Engineer: The target is an RmlC-like cupin from Mycenaceae, possibly just one domain of it: MLSLVTIVTLASLVGSSWSAAAGSPADVVAKLRDAPTAVDRVNVLAKDEQFVFNFFDPAAKATTGKGGKVILANAATFPAVVGNGAAMAIGILEPCGMNTPHTHPRATEIQYNVNGTIRTGMITENGARFVMTDLKPGEMTIFPQGSIHFQINEGCDPALFVAALNSEDPGALQVAQRFLGLPPDIVAATLGDIGVEEVLGVEAIIPDSVSLGTDECLKRCGLKRTSQPTDQRQPRVSGNAFPSGVTASKWPIASDYKN

The starting nanobody, numbered sequentially along its chain, is: QVQLQESGGGLVQSGGSLRLSCAASRNILDLIYMGWYRQAPGNQRELVASIWVDGSIYYVDSVKGRFTISRDIAENTVYLQMNSLNPEDTAVYYCKGLRAVLPGSENYWGKGTQVTVSS

The predicted pose of the binder on its target:
């Protein structure tokens, strides 16, 4: 096993990495994951600046939408966390901005509020009560692993939070955006037989994961919701994409189900 | 701690342009956020445009395409270029700065500059 699998794996990596990615983030992560010990992982990261992540670096990757952005330091964006079971995020919620209901499949999240008041809510599992809080600056909350939770800025100024997660690769599952990516007949049945056409209509208007919040907030802050989303029948988040070679036009539509 | 002073307001005809300036008493990179707000009589102060320390910019929809926020780090100044002004843009314009100070943040406001757009 070791001799055959190792030879094939090493040959494939050498053959594919020479042109695109000498010293790329993916190459660094691969070395870190192959390292036998934590000492070896530290030694892979030979430069002190590899242990620093600047959330306000213009080059930092973010999940961005009309409601603001979330900047995540995880294994992909900050390789120093590989093998260490931690990640950190900064969330910026513009006036009336919302990070829509989501879960972290592999992590519990703790959140610390830096600026503004952020309303949060969560549902952990069947049988647990709904929890809702308003976090002021200097306060924290917790979202147990897998809980459905959200953050919303009900104010007319930007809000800022910091989050820590107990996985180097927490993941995210945006509840509405992923649920409506299931087969439309399953979704329709689950929502009380509302009809496939209604399901497809709802999917087409689901916002990005960091969106504008409630109409009451927008009115109170003198903001206007612009035209409805235009991404008809396309998944709004990465991972909802149709299988390779399939487009939204090939997915069944409500007329396919008529008598 | 941080003083902000706006300038550049005035009276302008509909369709005209103005450039507002906000001078800060310290390095603007020490402020994680700077923004322009406006307040018409009888209304709440509302965000217009902002710039984060990483250079990311936000505009409210009502000014997008007409207003441009920018900064000169060497002069510790943030600007708001306002084009295609209409009477609905009439307000006192305020500069705001945000500094992260444990356990949360400090917010700094300028005294405001009047912008009046005549029809």
């Amino acid at each position: 096993m070791l001799s055959l699998v190792t030879i094939v794996t090493l040959a494939s990596l050498v053959g594919s990495s020479w042109s695109a990615a000498a010293g790329s983030p993916a190459d660094v992560v691969a070395k870190l994951r192959d390292a036998p010990t934590a000492v070896d992982r530290v030694n892979v990261l030979a430069k002190d600046e590899q242990f620093v992540f600047n959330f306000f670096d213009p080059a930092a990757k973010a999940t961005t939408g009309k409601g603001g952005k979330v900047i995540l330091a995880n294994a992909a964006t900050f390789p120093a966390v590989v093998g260490n079971g931690a990640a950190m995020a900064i969330g910026i919620l513009e006036p009336c901005g919302m990070n829509t209901p989501h879960t972290h499949p592999r992590a519990t999240e703790i959140q610390y509020n830096v600026n503004g008041t952020i309303r949060t809510g969560m549902i952990t599992e069947n049988g647990a009560r709904f929890v809702m809080t308003d976090l002021k600056p200097g306060e924290m909350t917790i979202f147990p692993q897998g809980s459905i939770h959200f953050q919303i800025n009900e104010g007319c100024d930007p809000a800022l939070f910091v989050a820590a997660l107990n996985s180097e690769d927490p993941g995210a599952l945006q509840v509405a955006q992923r649920f409506l990516g299931l087969p439309p007949d399953i979704v329709a049945a689950t929502l009380g037989d509302i009809g496939v056409e209604e399901v497809l209509g709802v999917e087409a208007i689901i916002p990005d994961s960091v969106s504008l919040g409630t109409d009451e907030c927008l009115k109170r802050c003198g903001l206007k919701r612009t035209s409805q989303p235009t991404d008809q029948r396309q998944p709004r988040v990465s991972g909802n994409a149709f299988p390779s070679g399939v487009t939204a036009s090939k997915w069944p539509i409500a007329s396919d189900y008529k008598n | 701690q941080v003083q902000l002073q706006e300038s550049g307001g005035g009276l302008v005809q509909s369709g005209g342009s103005l450039r507002l300036s906000c001078a800060a008493s310290r390095n603007i990179l020490d402020l994680i956020y700077m923004g322009w707000y406006r307040q018409a009589p009888g209304n709440q102060r509302e965000l217009v445009a902002s710039i984060w320390v990483d250079g990311s910019i936000y505009y409210v929809d009502s000014v997008k395409g007409r207003f441009t926020i920018s900064r000169d780090i060497a002069e510790n100044t943030v600007y708001l270029q306002m084009n295609s002004l209409n009477p609905e843009d009439t307000a006192v314009y305020y500069c705001k700065g945000l500094r992260a100070v444990l356990p949360g943040s400090e917010n700094y406001w300028g005294k405001g500059t009047q912008v009046t757009v005549s029809s």

Analyst: All structures and binding effects here come from computation rather than measurement.

Engineer: What happens with W52->H/S56->E in the binder's CDR2, together with S105->G in CDR3?

Analyst: The predicted effect is strongly negative, so the starting design stays. Originally, W52 rests against target I92 and P158 and hydrogen-bonds to E94, S56 hydrogen-bonds to target K69, and S105 to target N115 and the V114 backbone. The candidate cannot be placed reliably on the target. Histidine offers less nonpolar surface than tryptophan, which may matter, but no single mutation can be blamed.

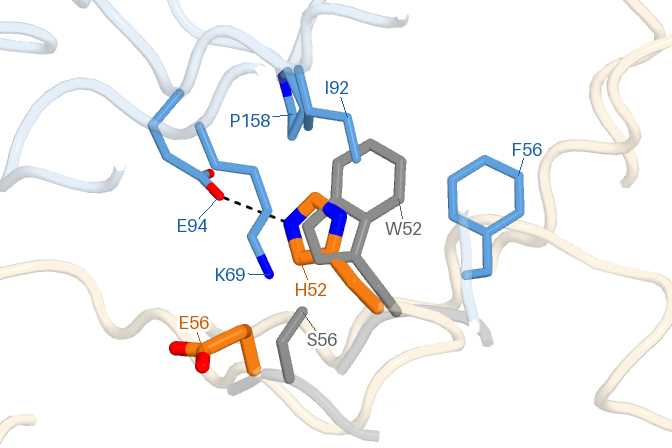
W52->H and S56->E near target F56, K69, I92, E94 and P158, with old side chains gray, new ones orange and target residues blue. Throughout, dashed lines are the polar contacts of just the one model drawn; the text follows the consensus of the predictions, so the two can differ.

Engineer: How does Y33->W in CDR1 fare?

Analyst: It is superior by the score and becomes the best design so far. Both tyrosine and tryptophan lie against P158 in a target loop. Proline rings pair well with aromatic faces, and the broader indole probably covers this one more fully.

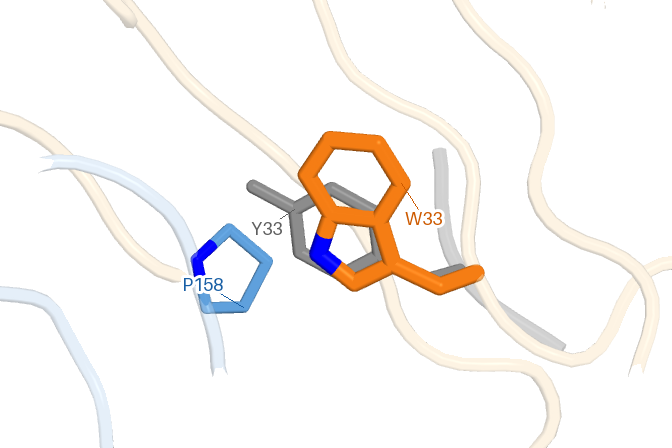
Y33->W beside target P158.

Engineer: With W33 in place, what about S56->A/Y58->W/S105->R?

Analyst: This candidate is far inferior by the score and is dropped. Alanine cannot keep the serine's hydrogen bond to target K69, tryptophan replaces a CDR2 tyrosine nestled against target E94 and P95, and arginine adds bulk beside target V114 and N115. Any of these could hurt, and no dependable binding arrangement emerges to tell them apart.

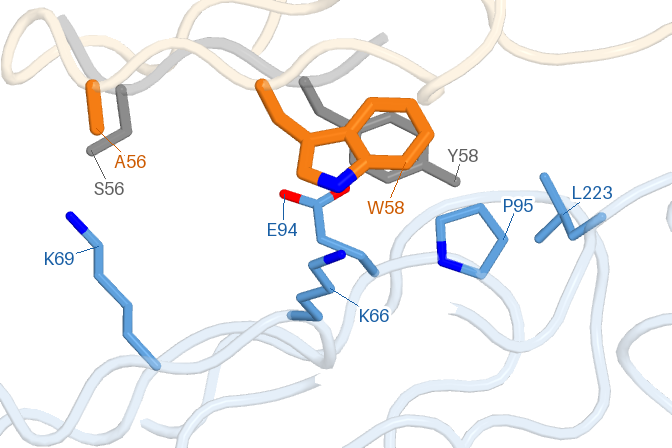
Y58->W and S56->A with target K66, K69, E94, P95 and L223.

Engineer: And S56->L/Y58->N/G104->S?

Analyst: The predicted effect is large and negative, and the best design so far is unchanged. Leucine has no hydroxyl for target K69, and asparagine has no aromatic ring for target E94 and P95. G104 in CDR3 only grazes target Y112 and V114, though its flexibility could help the loop. The candidate's placement is uncertain, so these remain possible causes.

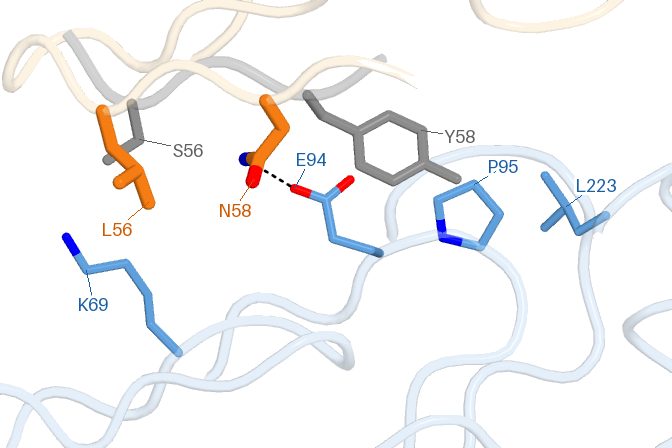
Y58->N and S56->L with target K69, E94, P95 and L223.

Engineer: What does Y58->R do on its own?

Analyst: By the score it is much inferior, so tyrosine stays. The ring's close fit against target E94 and P95 gives way to glancing contacts with T64, G65, K66, G68 and E94. In the binder's framework, V60 loses target L223 while D61 picks up T226. Arginine might seem a natural partner for a glutamate, but no salt bridge appears. This spot seems to value a flat ring over a complementary charge.

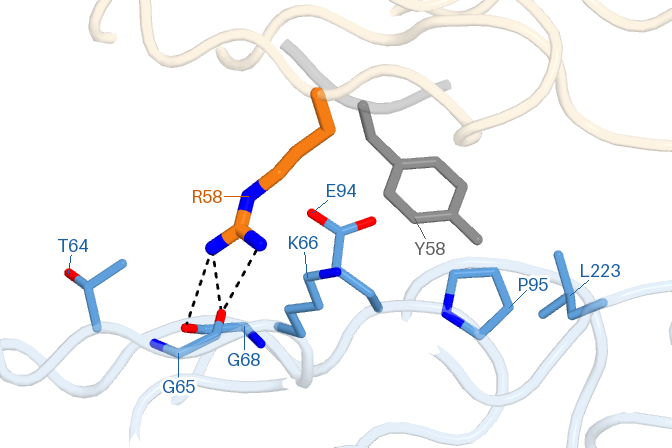
Y58->R among target T64, G65, K66, G68, E94, P95 and L223.

Engineer: What comes of V101->T/S105->A/E106->K, all in CDR3?

Analyst: The predicted effect is positive, and all three are carried forward. S105 used to hydrogen-bond to target N115 and the V114 backbone. A105 instead forms a backbone-to-backbone hydrogen bond with V114 and sits against both residues, so a methyl group may let the loop settle along this target strand. Binder positions 101 and 106 make no lasting target contact before or after, but could act through loop shape or charge, so alanine cannot take sole credit.

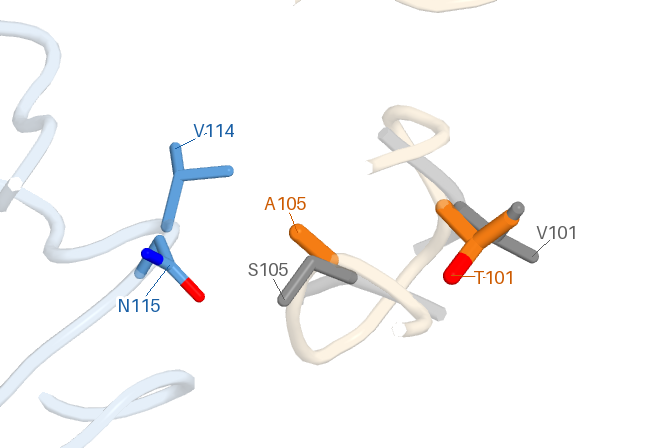
S105->A and V101->T, shown with target V114 and N115.

Engineer: From there, how about A105->G?

Analyst: The predicted effect is about neutral, and alanine is retained. Glycine keeps the backbone hydrogen bond with target V114 but gives up the methyl's contact with V114 and N115. Meanwhile, binder N107 gains a hydrogen bond to N115, perhaps compensating. The methyl looks dispensable, which also suggests that glycine here was not the main problem in the first candidate.

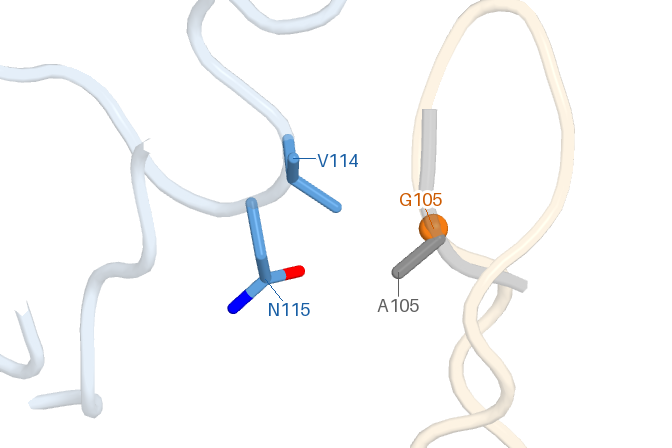
A105->G next to target V114 and N115.

Engineer: And A105->F?

Analyst: It is inferior by the score, by a wide margin, and is set aside. Alanine lies close enough to the target strand for its backbone to bond with V114, whereas phenylalanine yields no trustworthy model of the complex. The likely reason is that a ring has no room at such close range.

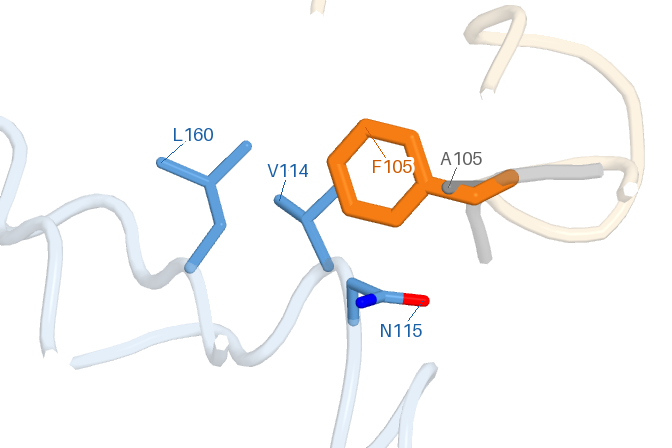
A105->F laid onto the earlier design's pose, with target V114, N115 and L160.

Engineer: What about A105->Y?

Analyst: Here too the predicted effect is heavily negative, so A105 remains. Its snug contact with target V114 and N115 is replaced by no clear binding arrangement at all. A hydroxyl could in principle bond to N115, but it comes on an equally bulky ring. With glycine tolerated and both aromatics disfavored, size appears to be the limit.

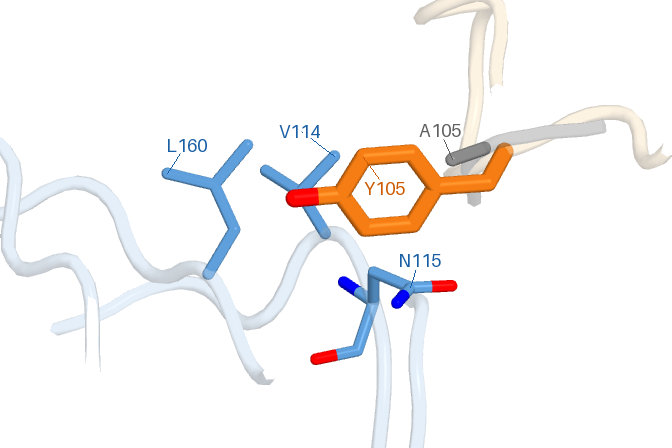
A105->Y superimposed on the earlier design's pose, with target V114, N115 and L160.

Engineer: How does L98->M in CDR3 compare?

Analyst: That candidate is superior by the score and is now the best design so far. Methionine leans on target N115, as leucine did, and binder N107 gains a hydrogen bond to the same residue. The unbranched, flexible chain may fit around N115 more easily and leave room for that bond. The bond also appeared with G105 without a net gain, so it may not be the whole explanation.

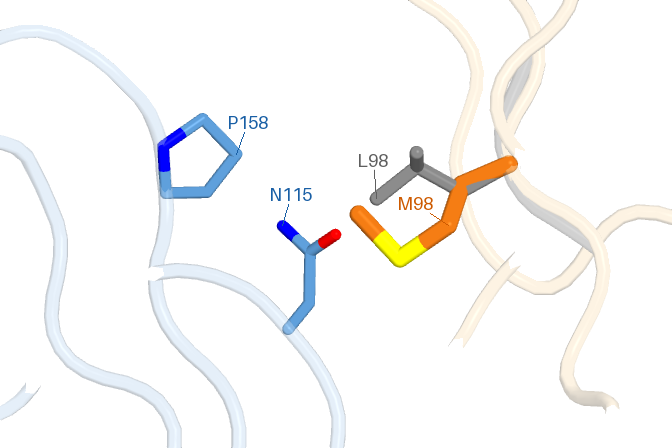
L98->M with target N115 and P158.

Engineer: Keeping M98, what is the effect of P103->V?

Analyst: The predicted effect is sharply negative, so proline stays. The backbone of P103 hydrogen-bonds to target Y112 and to the backbone of G138. Valine merely brushes Y112, and binder W52 also loses target L160. Since valine has the same backbone carbonyl, the difference probably lies in proline's ring holding CDR3 in a shape that presents it correctly.

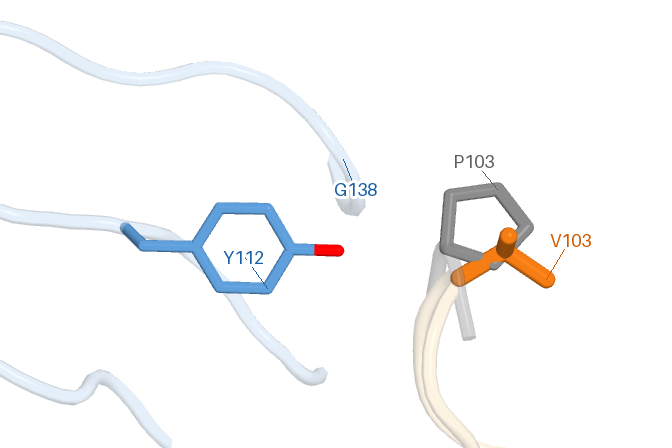
P103->V near target Y112 and G138.

Engineer: What about I32->A in CDR1?

Analyst: By the score it is far inferior and is not kept. Isoleucine makes a hydrophobic contact with target F56, while alanine only skims L160. CDR3 changes too: P103 loses its hydrogen bonds to target Y112 and G138, and A105 its bond to V114, although G104 gains one to Y112. I32 therefore seems to help seat the binder beyond its own contact.

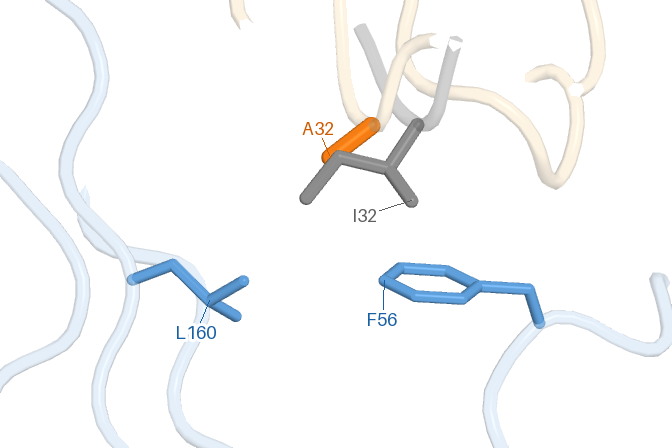
I32->A with target F56 and L160.

Engineer: And I32->W/W52->Y/Y58->K?

Analyst: The predicted effect is substantially negative, leaving the best design so far in place. W32 keeps target F56, reaches I92, N115, P158, A159 and L160, and hydrogen-bonds to N115. However, Y52 retains target I92 and E94 while losing P158 and L160. K58 touches target E94 and bonds to the G65 backbone, but gives up P95.

Elsewhere, binder K96 gains a salt bridge with target D157 and M98 reaches P158, while V60 and D61 lose target L223 and K224. The binder may be shifting its seat. The loss of P95 and L223 echoes Y58->R, though the mutations cannot be separated. New contacts evidently need not make up for old ones.

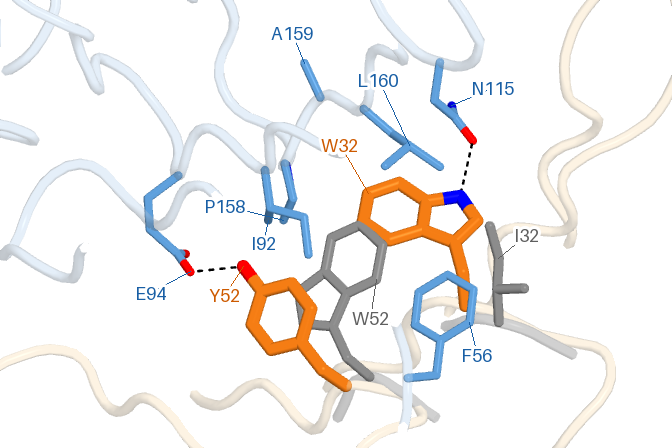
I32->W and W52->Y among target F56, I92, E94, N115, P158, A159 and L160.

Engineer: How does D54->E/P103->L/G104->P turn out?

Analyst: It is greatly inferior by the score and is discarded. In CDR2, E54 preserves the aspartate's salt bridge with target K69 and its contact with F56, and adds P58. In CDR3, P104 meets target P137, which glycine only grazed, but L103 loses the backbone hydrogen bonds to target Y112 and G138. That resembles P103->V, making the missing P103 a plausible cause, although this candidate does not isolate it.

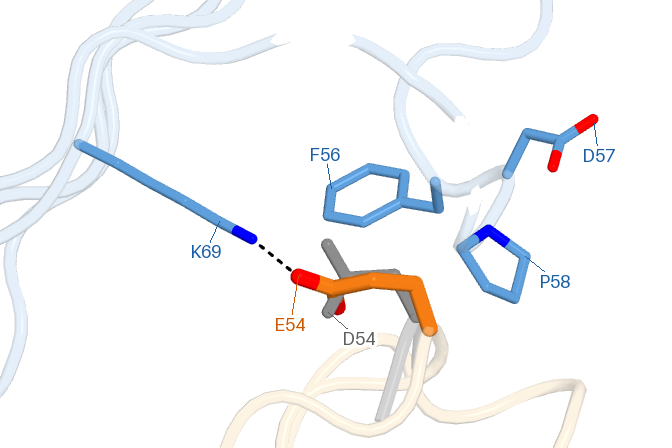
D54->E with target F56, D57, P58 and K69.

Engineer: Which design is best overall?

Analyst: The one carrying Y33->W/L98->M/V101->T/S105->A/E106->K. It is far superior to the start by the score, and its interface is predicted with confidence. Its sequence is: QVQLQESGGGLVQSGGSLRLSCAASRNILDLIWMGWYRQAPGNQRELVASIWVDGSIYYVDSVKGRFTISRDIAENTVYLQMNSLNPEDTAVYYCKGMRATLPGAKNYWGKGTQVTVSS

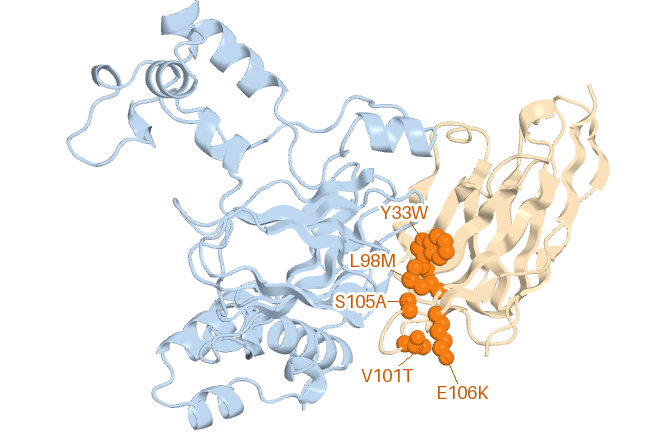
The whole final complex, with the target pale blue, the binder pale orange and side chains that differ from the start as orange spheres.

Engineer: What does this target want from a binder?

Analyst: The predictions favor aromatic faces against its loop prolines: binder W33 and W52 on P158, and Y58 on P95 and E94. They also favor hydrophobic bulk on target F56, where binder I32 sits alongside V53.

Along the target's Y112 to N115 strand, they favor a close-fitting CDR3, with proline at 103, a small residue such as alanine or glycine at 105, and flexible methionine at 98.

Binder D54 and S56 supply acidic and hydroxyl partners for target K69. Framework Y37, L47, V60 and D61 meet target D157, P95, L223 and K224, respectively. None of these, nor V53 or W52, was mutated alone, so their individual importance is less certain.

The predictions argue against bulky rings at binder position 105, shrinking I32 to alanine, replacing P103, and trading the ring of Y58 for a long, positively charged side chain.